# Mutations at the interface of a nanobody and a cyclic nucleotide-binding domain

The target, a cyclic nucleotide-binding domain-containing protein from Alphaproteobacteria: MNTTLEMMEKIPFFSGFSHEEKKLLAVSDRSFVRFKDGEVIIQQGDFENSAVFIILTGSASVRKEEYHNHIIDYIETGSIVGEAAFLVNGRSRMASIIADGVVETFTLDRNTLEQFDCALQLKITRKLAEIIVERLDKMHGAMAALID

The starting nanobody: QVQLQESGGGLVQAGGSLRLSCAASGRTFSILAMGWFRQAPGKEREFVATINLISDRTYYTDSVKGRFTISRDNAKNTVYLQMNSLKPDDTAVYYCAALSQGGLSVFGPESYDYWGQGTQVTVSS

Predicted structure:
Amino acid sequence: MNTTLEMMEKIPFFSGFSHEEKKLLAVSDRSFVRFKDGEVIIQQGDFENSAVFIILTGSASVRKEEYHNHIIDYIETGSIVGEAAFLVNGRSRMASIIADGVVETFTLDRNTLEQFDCALQLKITRKLAEIIVERLDKMHGAMAALID
Amino acid sequence: QVQLQESGGGLVQAGGSLRLSCAASGRTFSILAMGWFRQAPGKEREFVATINLISDRTYYTDSVKGRFTISRDNAKNTVYLQMNSLKPDDTAVYYCAALSQGGLSVFGPESYDYWGQGTQVTVSS
Repeated sequence: MNTTLEMMEKIPFFSGFSHEEKKLLAVSDRSFVRFKDGEVIIQQGDFENSAVFIILTGSASVRKEEYHNHIIDYIETGSIVGEAAFLVNGRSRMASIIADGVVETFTLDRNTLEQFDCALQLKITRKLAEIIVERLDKMHGAMAALID
Repeated sequence: QVQLQESGGGLVQAGGSLRLSCAASGRTFSILAMGWFRQAPGKEREFVATINLISDRTYYTDSVKGRFTISRDNAKNTVYLQMNSLKPDDTAVYYCAALSQGGLSVFGPESYDYWGQGTQVTVSS
């Protein structure tokens, strides 16, 4: 409990949550998942698991089958992954995310999200939407630079 | 909003050392990592080094490993790049950059939300 809450306090995603809200999140047993070195957090091509992950400790490698599953990038502590499939039905995972050392996550699927009260669900969903907007803005900036 | 200010650039002879600094101000709690990119004349901006501000995990491009060290000062929201054994090929404008929770790529400049104005590093033979 206290160690989990201490991890959350360091992560920017949770900075907009009240102390009471963080305590509610911290007691959700299913939302905190530990991965061993080399374990699969997200499998490319998966339609069944639509969970979103927030990396609380450690880092993970990004790999794609197109590149023979070589590491093409890293996901840092504090990053959010998997939000597209979590928010939009029918999306498959576009890359594999593999634990690089021990990784601890805050993890939600839609069923778990629905167990929180409506105010907390709304806050979590709004935070994820803000992240998607930031990512969209970066994509638009990159496209504008290429056109010019 | 986050503002980044670089300092410490200059002219140095090959084999010498420089220390770059980058001070962050504004809504700095949203930053996951800070690092350095560089751009030589006629070349694309390339990744140099980054440090995760939560875990202190560091990344370096291969050409600087063993010569450059990225570090930070928690009290001042400042990151440093210690550049040793400098070579003429290290000549470039060095940009401080910050990655927020919206960024997914450590190595790609498109993932970094905030940028400094750059500081010139020139290594003479």

Numbering is sequential along each chain and follows no antibody scheme. Residues belong to the nanobody unless assigned to the target.

The site centred on target Asp73 to Val81, a stretch of strand and loop with acidic and hydrophobic side chains. Flanking helices contributed target Pro12, Phe13, Ile131, Glu134, Arg135 and Lys138. All three of the nanobody's binding loops, CDR1, CDR2 and CDR3, reached this surface. Every structure and outcome here was computed, and none was measured experimentally.

## 1. Ser55Ile/Asp113Gly

The Ser55Ile/Asp113Gly variant was predicted to bind less strongly than the starting design, which was retained. Ser55 in CDR2 had grazed target Thr77, and Asp113 in CDR3 had formed a salt bridge with target Lys138. Losing that charge pair may have mattered, but the variant could not be placed reliably, and neither mutation was tested alone.

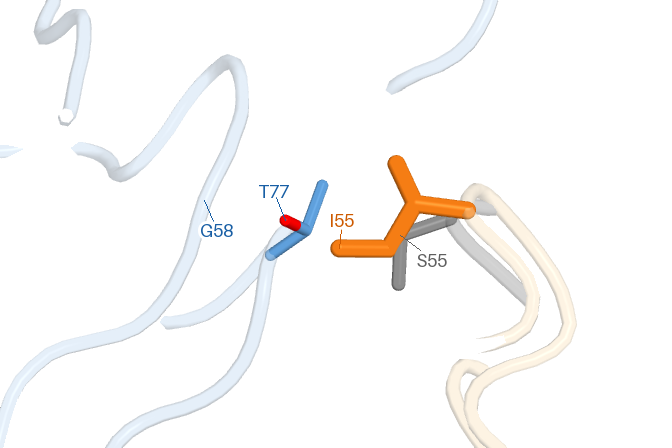
Ser55Ile beside target Gly58 and Thr77, with the old side chain gray, the new one orange and target residues blue. Only one of the repeated predictions is pictured each time, with dashes for its possible hydrogen bonds; the discussion ignores those that don't recur across predictions.

## 2. Ser105Gly/Phe107Arg

Ser105Gly/Phe107Arg bound better in the model and became the best design so far. In CDR3, Gly105 gave up the serine's hydrogen bond to target Asp73. Arg107 lay against target Asp73 and Tyr74, as phenylalanine had, and added a backbone hydrogen bond to that aspartate. A positive side chain plausibly suited this acidic patch, although either mutation could have supplied the gain.

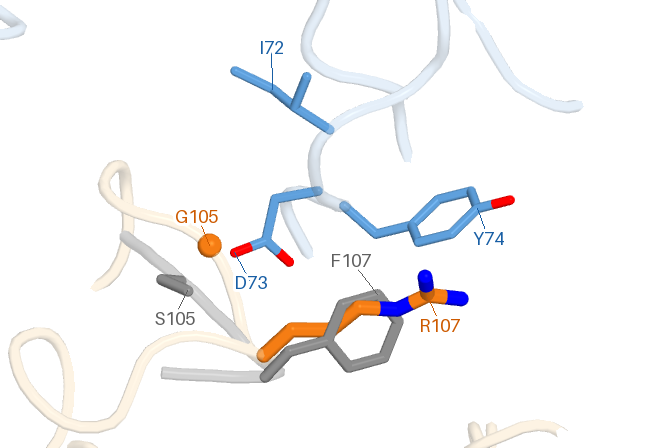
Ser105Gly/Phe107Arg with target Ile72, Asp73 and Tyr74.

## 3. Ser111Arg/Tyr112Phe

For Ser111Arg/Tyr112Phe, the computed verdict was a loss. Neither original CDR3 residue had held a steady target contact. Arg111 formed a salt bridge with target Asp73 and a backbone hydrogen bond to target Lys138, which Phe112 brushed. Other contacts appeared too, but Tyr59 lost its hold on target Ser59 and Tyr74, and Val106 its backbone bond to target Asp73. These losses may have outweighed the additions.

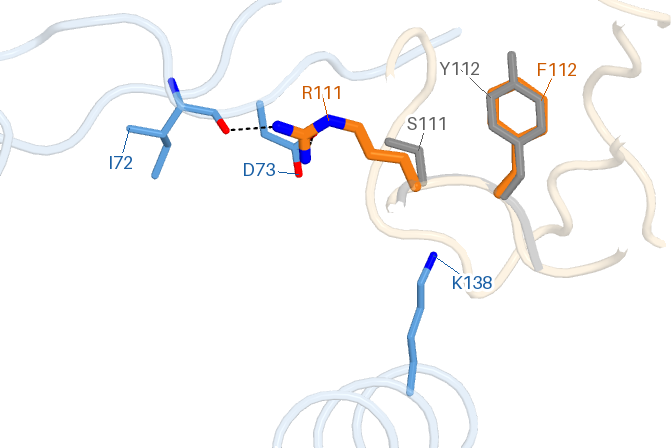
Ser111Arg/Tyr112Phe near target Ile72, Asp73 and Lys138, with the old binder laid onto the new pose.

## 4. Leu32Tyr

Leu32Tyr was predicted to be detrimental to binding. In CDR1, tyrosine preserved the leucine's packing against target Pro12 and Gly78 and added a hydrogen bond to target Ser79. Gly102 also gained a backbone bond to target Glu134. The contacts did not explain the decline.

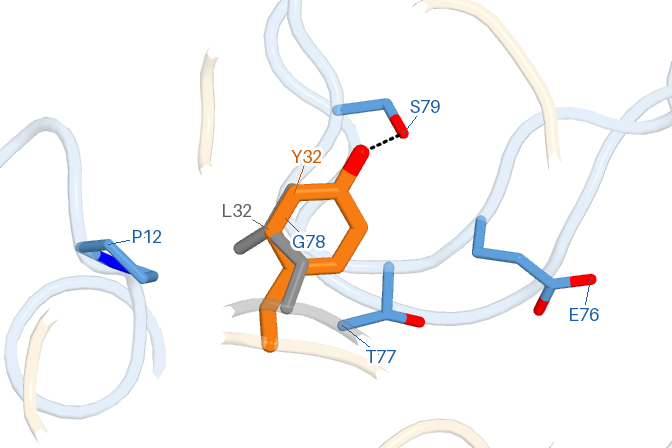
Leu32Tyr among target Pro12, Gly78 and Ser79.

## 5. Asn52Tyr/Asp113Ser

With Asn52Tyr/Asp113Ser, predicted binding deteriorated relative to the best design so far. In CDR2, Asn52 had hydrogen-bonded to the backbone of target Thr77, whereas tyrosine rested against target Glu76. Ser113 exchanged a marginal contact with target Lys138 for a hydrogen bond to target Glu134, and Tyr59 lost its bond to target Ser59. Losing the asparagine's bond was one possible cause.

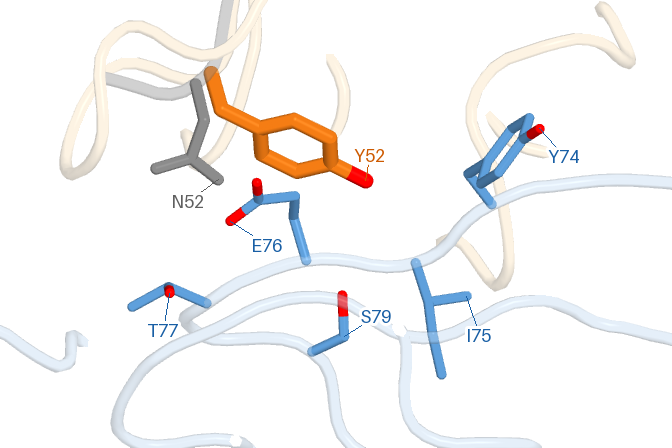
Asn52Tyr beside target Tyr74, Glu76 and Thr77.

## 6. Asn52Tyr/Gly108Asn

When Asn52Tyr/Gly108Asn was modelled, the complex was greatly destabilized, with no dependable binding geometry. Asn52 had again been removed from its partner, target Thr77, while Gly108 in CDR3 had only skimmed target Asp73. Both variants carrying Tyr52 thus fared worse, suggesting a poor fit for the bulky ring, though it was never tested alone.

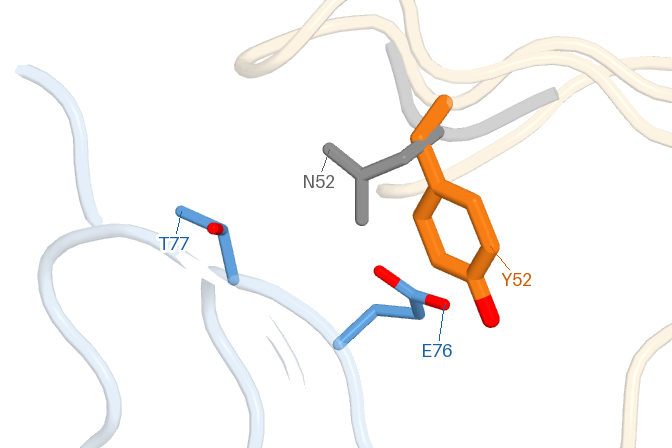
Asn52Tyr with target Glu76 and Thr77.

## 7. Tyr112Gly

The Tyr112Gly variant was predicted to bind far less strongly than the best design so far. Tyr112 had made no persistent target contact, yet without it the nanobody could not be positioned with confidence. The ring may have supported the shape of CDR3, a role that flexible glycine would fill poorly.

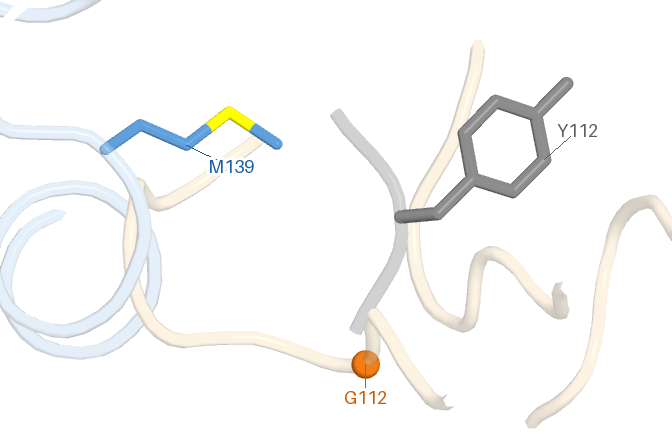
Tyr112Gly and target Met139, with the variant laid onto the earlier design's pose.

## 8. Ile54Asp

Ile54Asp bound far worse in the model, which gave no trustworthy arrangement of the complex. Ile54 in CDR2 had packed against target Thr77. Aspartate offered less nonpolar surface and a charge that is costly to bury, either of which could have disrupted that contact.

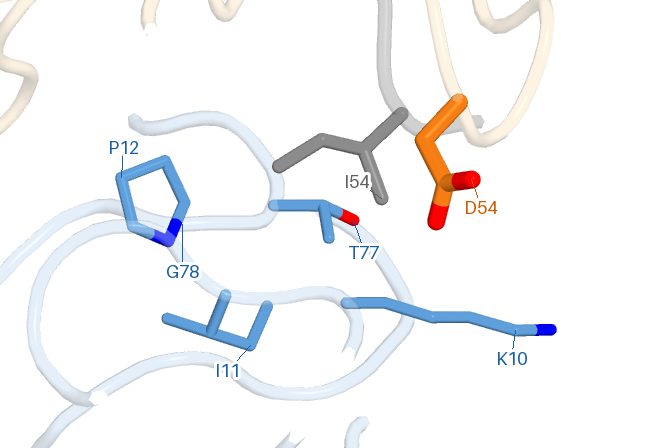
Ile54Asp among target Lys10, Ile11, Pro12 and Thr77.

## 9. Gln101Trp/Arg107His

The computed verdict on Gln101Trp/Arg107His was a large loss, with the nanobody's placement left uncertain. In CDR3, Gln101 had rested on target Ile131, and Arg107 had engaged target Asp73 and Tyr74. Tryptophan may have crowded the helix, or mostly neutral histidine may have suited the acidic patch less well.

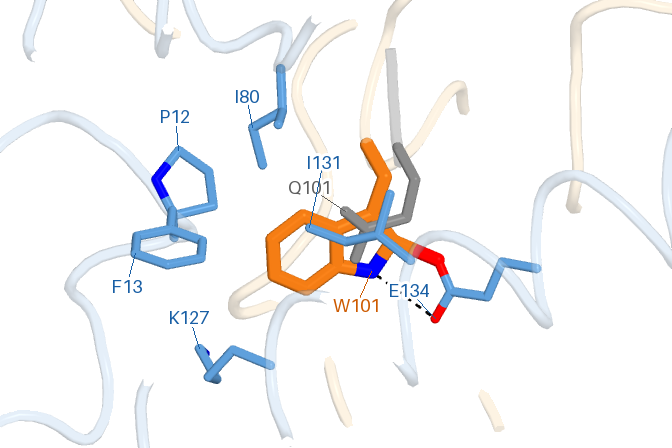
Gln101Trp near target Phe13, Ile80, Ile131 and Glu134.

## 10. Gly102Phe

Gly102Phe was predicted to benefit binding and was carried forward. This CDR3 position kept its backbone hydrogen bond to target Arg135, while the new ring packed against target Ile131 and Glu134. Gln101 lost its packing on target Ile131, but both it and Gly103 gained backbone bonds to target Arg135. The ring probably covered helical surface that glycine could not, helping to seat the loop.

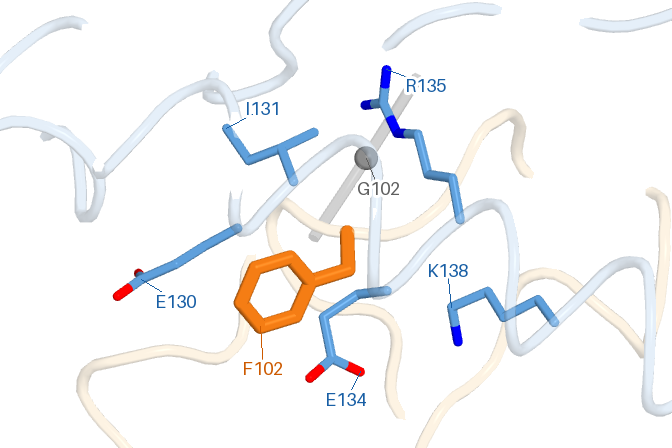
Gly102Phe near target Ile131, Glu134 and Arg135, with the old binder laid onto the new pose.

## 11. Phe102Gly/Ser111Asp

With Phe102Gly/Ser111Asp, predicted binding deteriorated sharply. The reversion removed the ring's packing and the backbone bond to target Arg135. Asp111 retained a backbone bond to target Lys138 but brought a like charge close to target Asp73. Gln101 lost hydrogen bonds to target Phe13 and Arg135, and Val106 to target Tyr74. Undoing the previous gain probably hurt, and repulsion may have added to it.

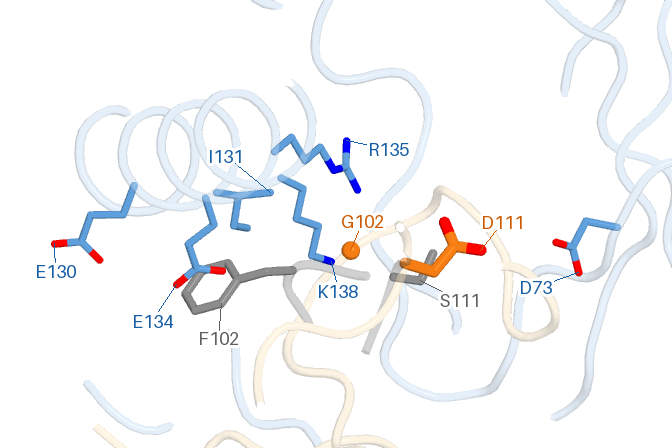
Phe102Gly/Ser111Asp with target Asp73, Ile131, Arg135 and Lys138.

## 12. Phe29Ser

When Phe29Ser was modelled, the complex was destabilized. Phe29 in CDR1 had lightly touched target Pro12 and Ser15, and serine grazed only the proline. Tyr59 meanwhile gained a hydrogen bond to target Glu76. These small changes offered no clear explanation.

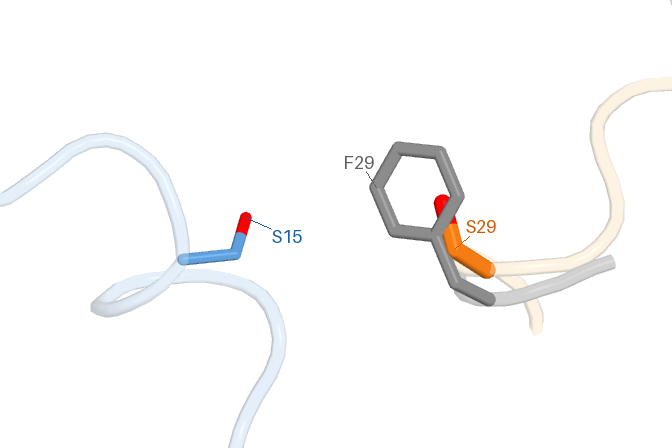
Phe29Ser beside target Ser15.

## 13. Gly108Ser

The Gly108Ser variant was predicted to bind more strongly and became the best design so far. Where glycine had scarcely reached target Asp73, serine hydrogen-bonded to it through both backbone and side chain. Ser55 and Arg57 also engaged target Glu76, although Tyr59 lost its bond to target Ser59 and Gln101 its packing on target Ile80. A small hydroxyl donor appeared well matched to the aspartate.

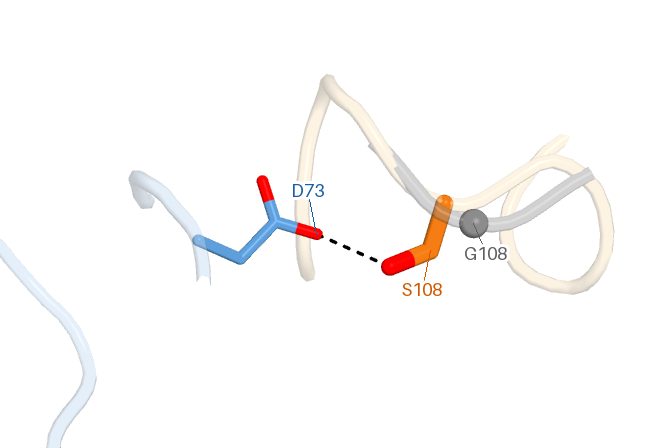
Gly108Ser beside target Asp73.

## 14. Ala33Asp/Val106Ile

Ala33Asp/Val106Ile bound better in the model, and both mutations were kept. Asp33 in CDR1 lay against target Glu76, where alanine had made no lasting contact. Ile106 in CDR3 preserved the valine's backbone bonds to target Asp73 and Tyr74 and its packing on target Tyr74 and Glu76. With acidic side chains meeting and Ser55 losing its bond to target Glu76, the contacts left the gain unexplained.

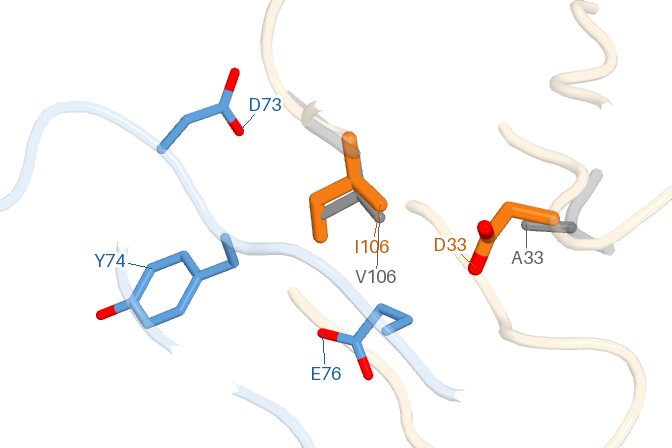
Ala33Asp/Val106Ile with target Asp73, Tyr74 and Glu76.

## 15. Phe29Ser/Gly105Tyr

Phe29Ser/Gly105Tyr was predicted to be beneficial and was adopted. Ser29 again only brushed target Pro12. Tyr105 replaced the glycine's glancing contacts with packing against target Val62, Asp73 and Ile75. Leu104 also reached target Val81, and Ser55 regained its bond to target Glu76. Since Phe29Ser alone had hurt an earlier design, the gain probably came from tyrosine covering this largely hydrophobic patch.

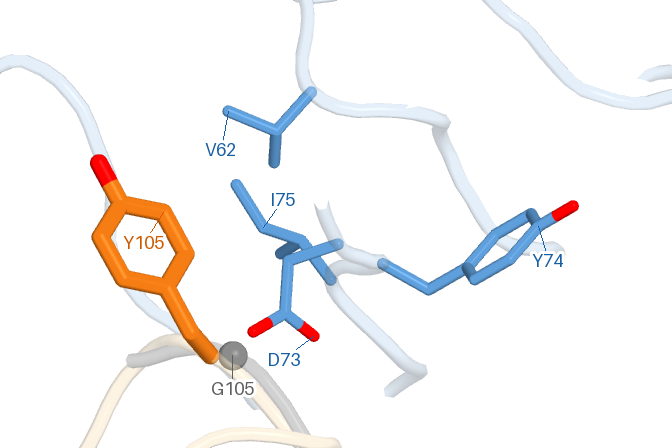
Gly105Tyr among target Val62, Asp73, Tyr74 and Ile75.

## The resulting design

Variant 15 was the best overall: QVQLQESGGGLVQAGGSLRLSCAASGRTSSILDMGWFRQAPGKEREFVATINLISDRTYYTDSVKGRFTISRDNAKNTVYLQMNSLKPDDTAVYYCAALSQFGLYIRSPESYDYWGQGTQVTVSS

It carried Phe29Ser/Ala33Asp/Gly102Phe/Ser105Tyr/Val106Ile/Phe107Arg/Gly108Ser and was predicted to bind far better than the starting nanobody, with a confidently modelled interface.

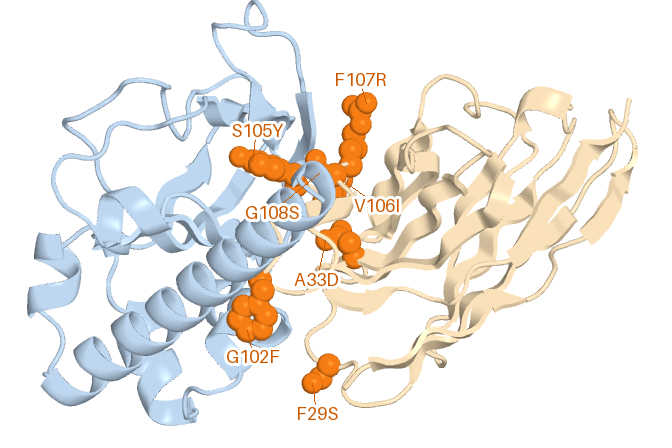
The final complex, with the target pale blue, the nanobody pale orange and side chains that differ from the start as orange spheres.

## What the predictions favored

The predictions favored an interface carried mainly by CDR3, with aromatic rings at position 102, against the target helix around Ile131, and at 105, over target Val62 and Ile75. Backbone hydrogen bonds tied residues 101 to 103 to target Arg135, and residues 106 to 108 to target Asp73. The favored design had a small hydroxyl at 108, along with a branched hydrophobe at 106 and arginine at 107, although those last two were never tested singly. CDR2 supplied polar partners for target Glu76 and Thr77, and Asp113 paired with target Lys138.

The models favored keeping Leu32, Ile54 and Tyr112, and disfavored tyrosine, aspartate and glycine at those respective positions. Serine at 29 was unfavorable alone, despite its place in the final design. Paired mutations argued more tentatively against tyrosine at 52, either charge at 111, removal of Asp113, and Trp101 together with His107.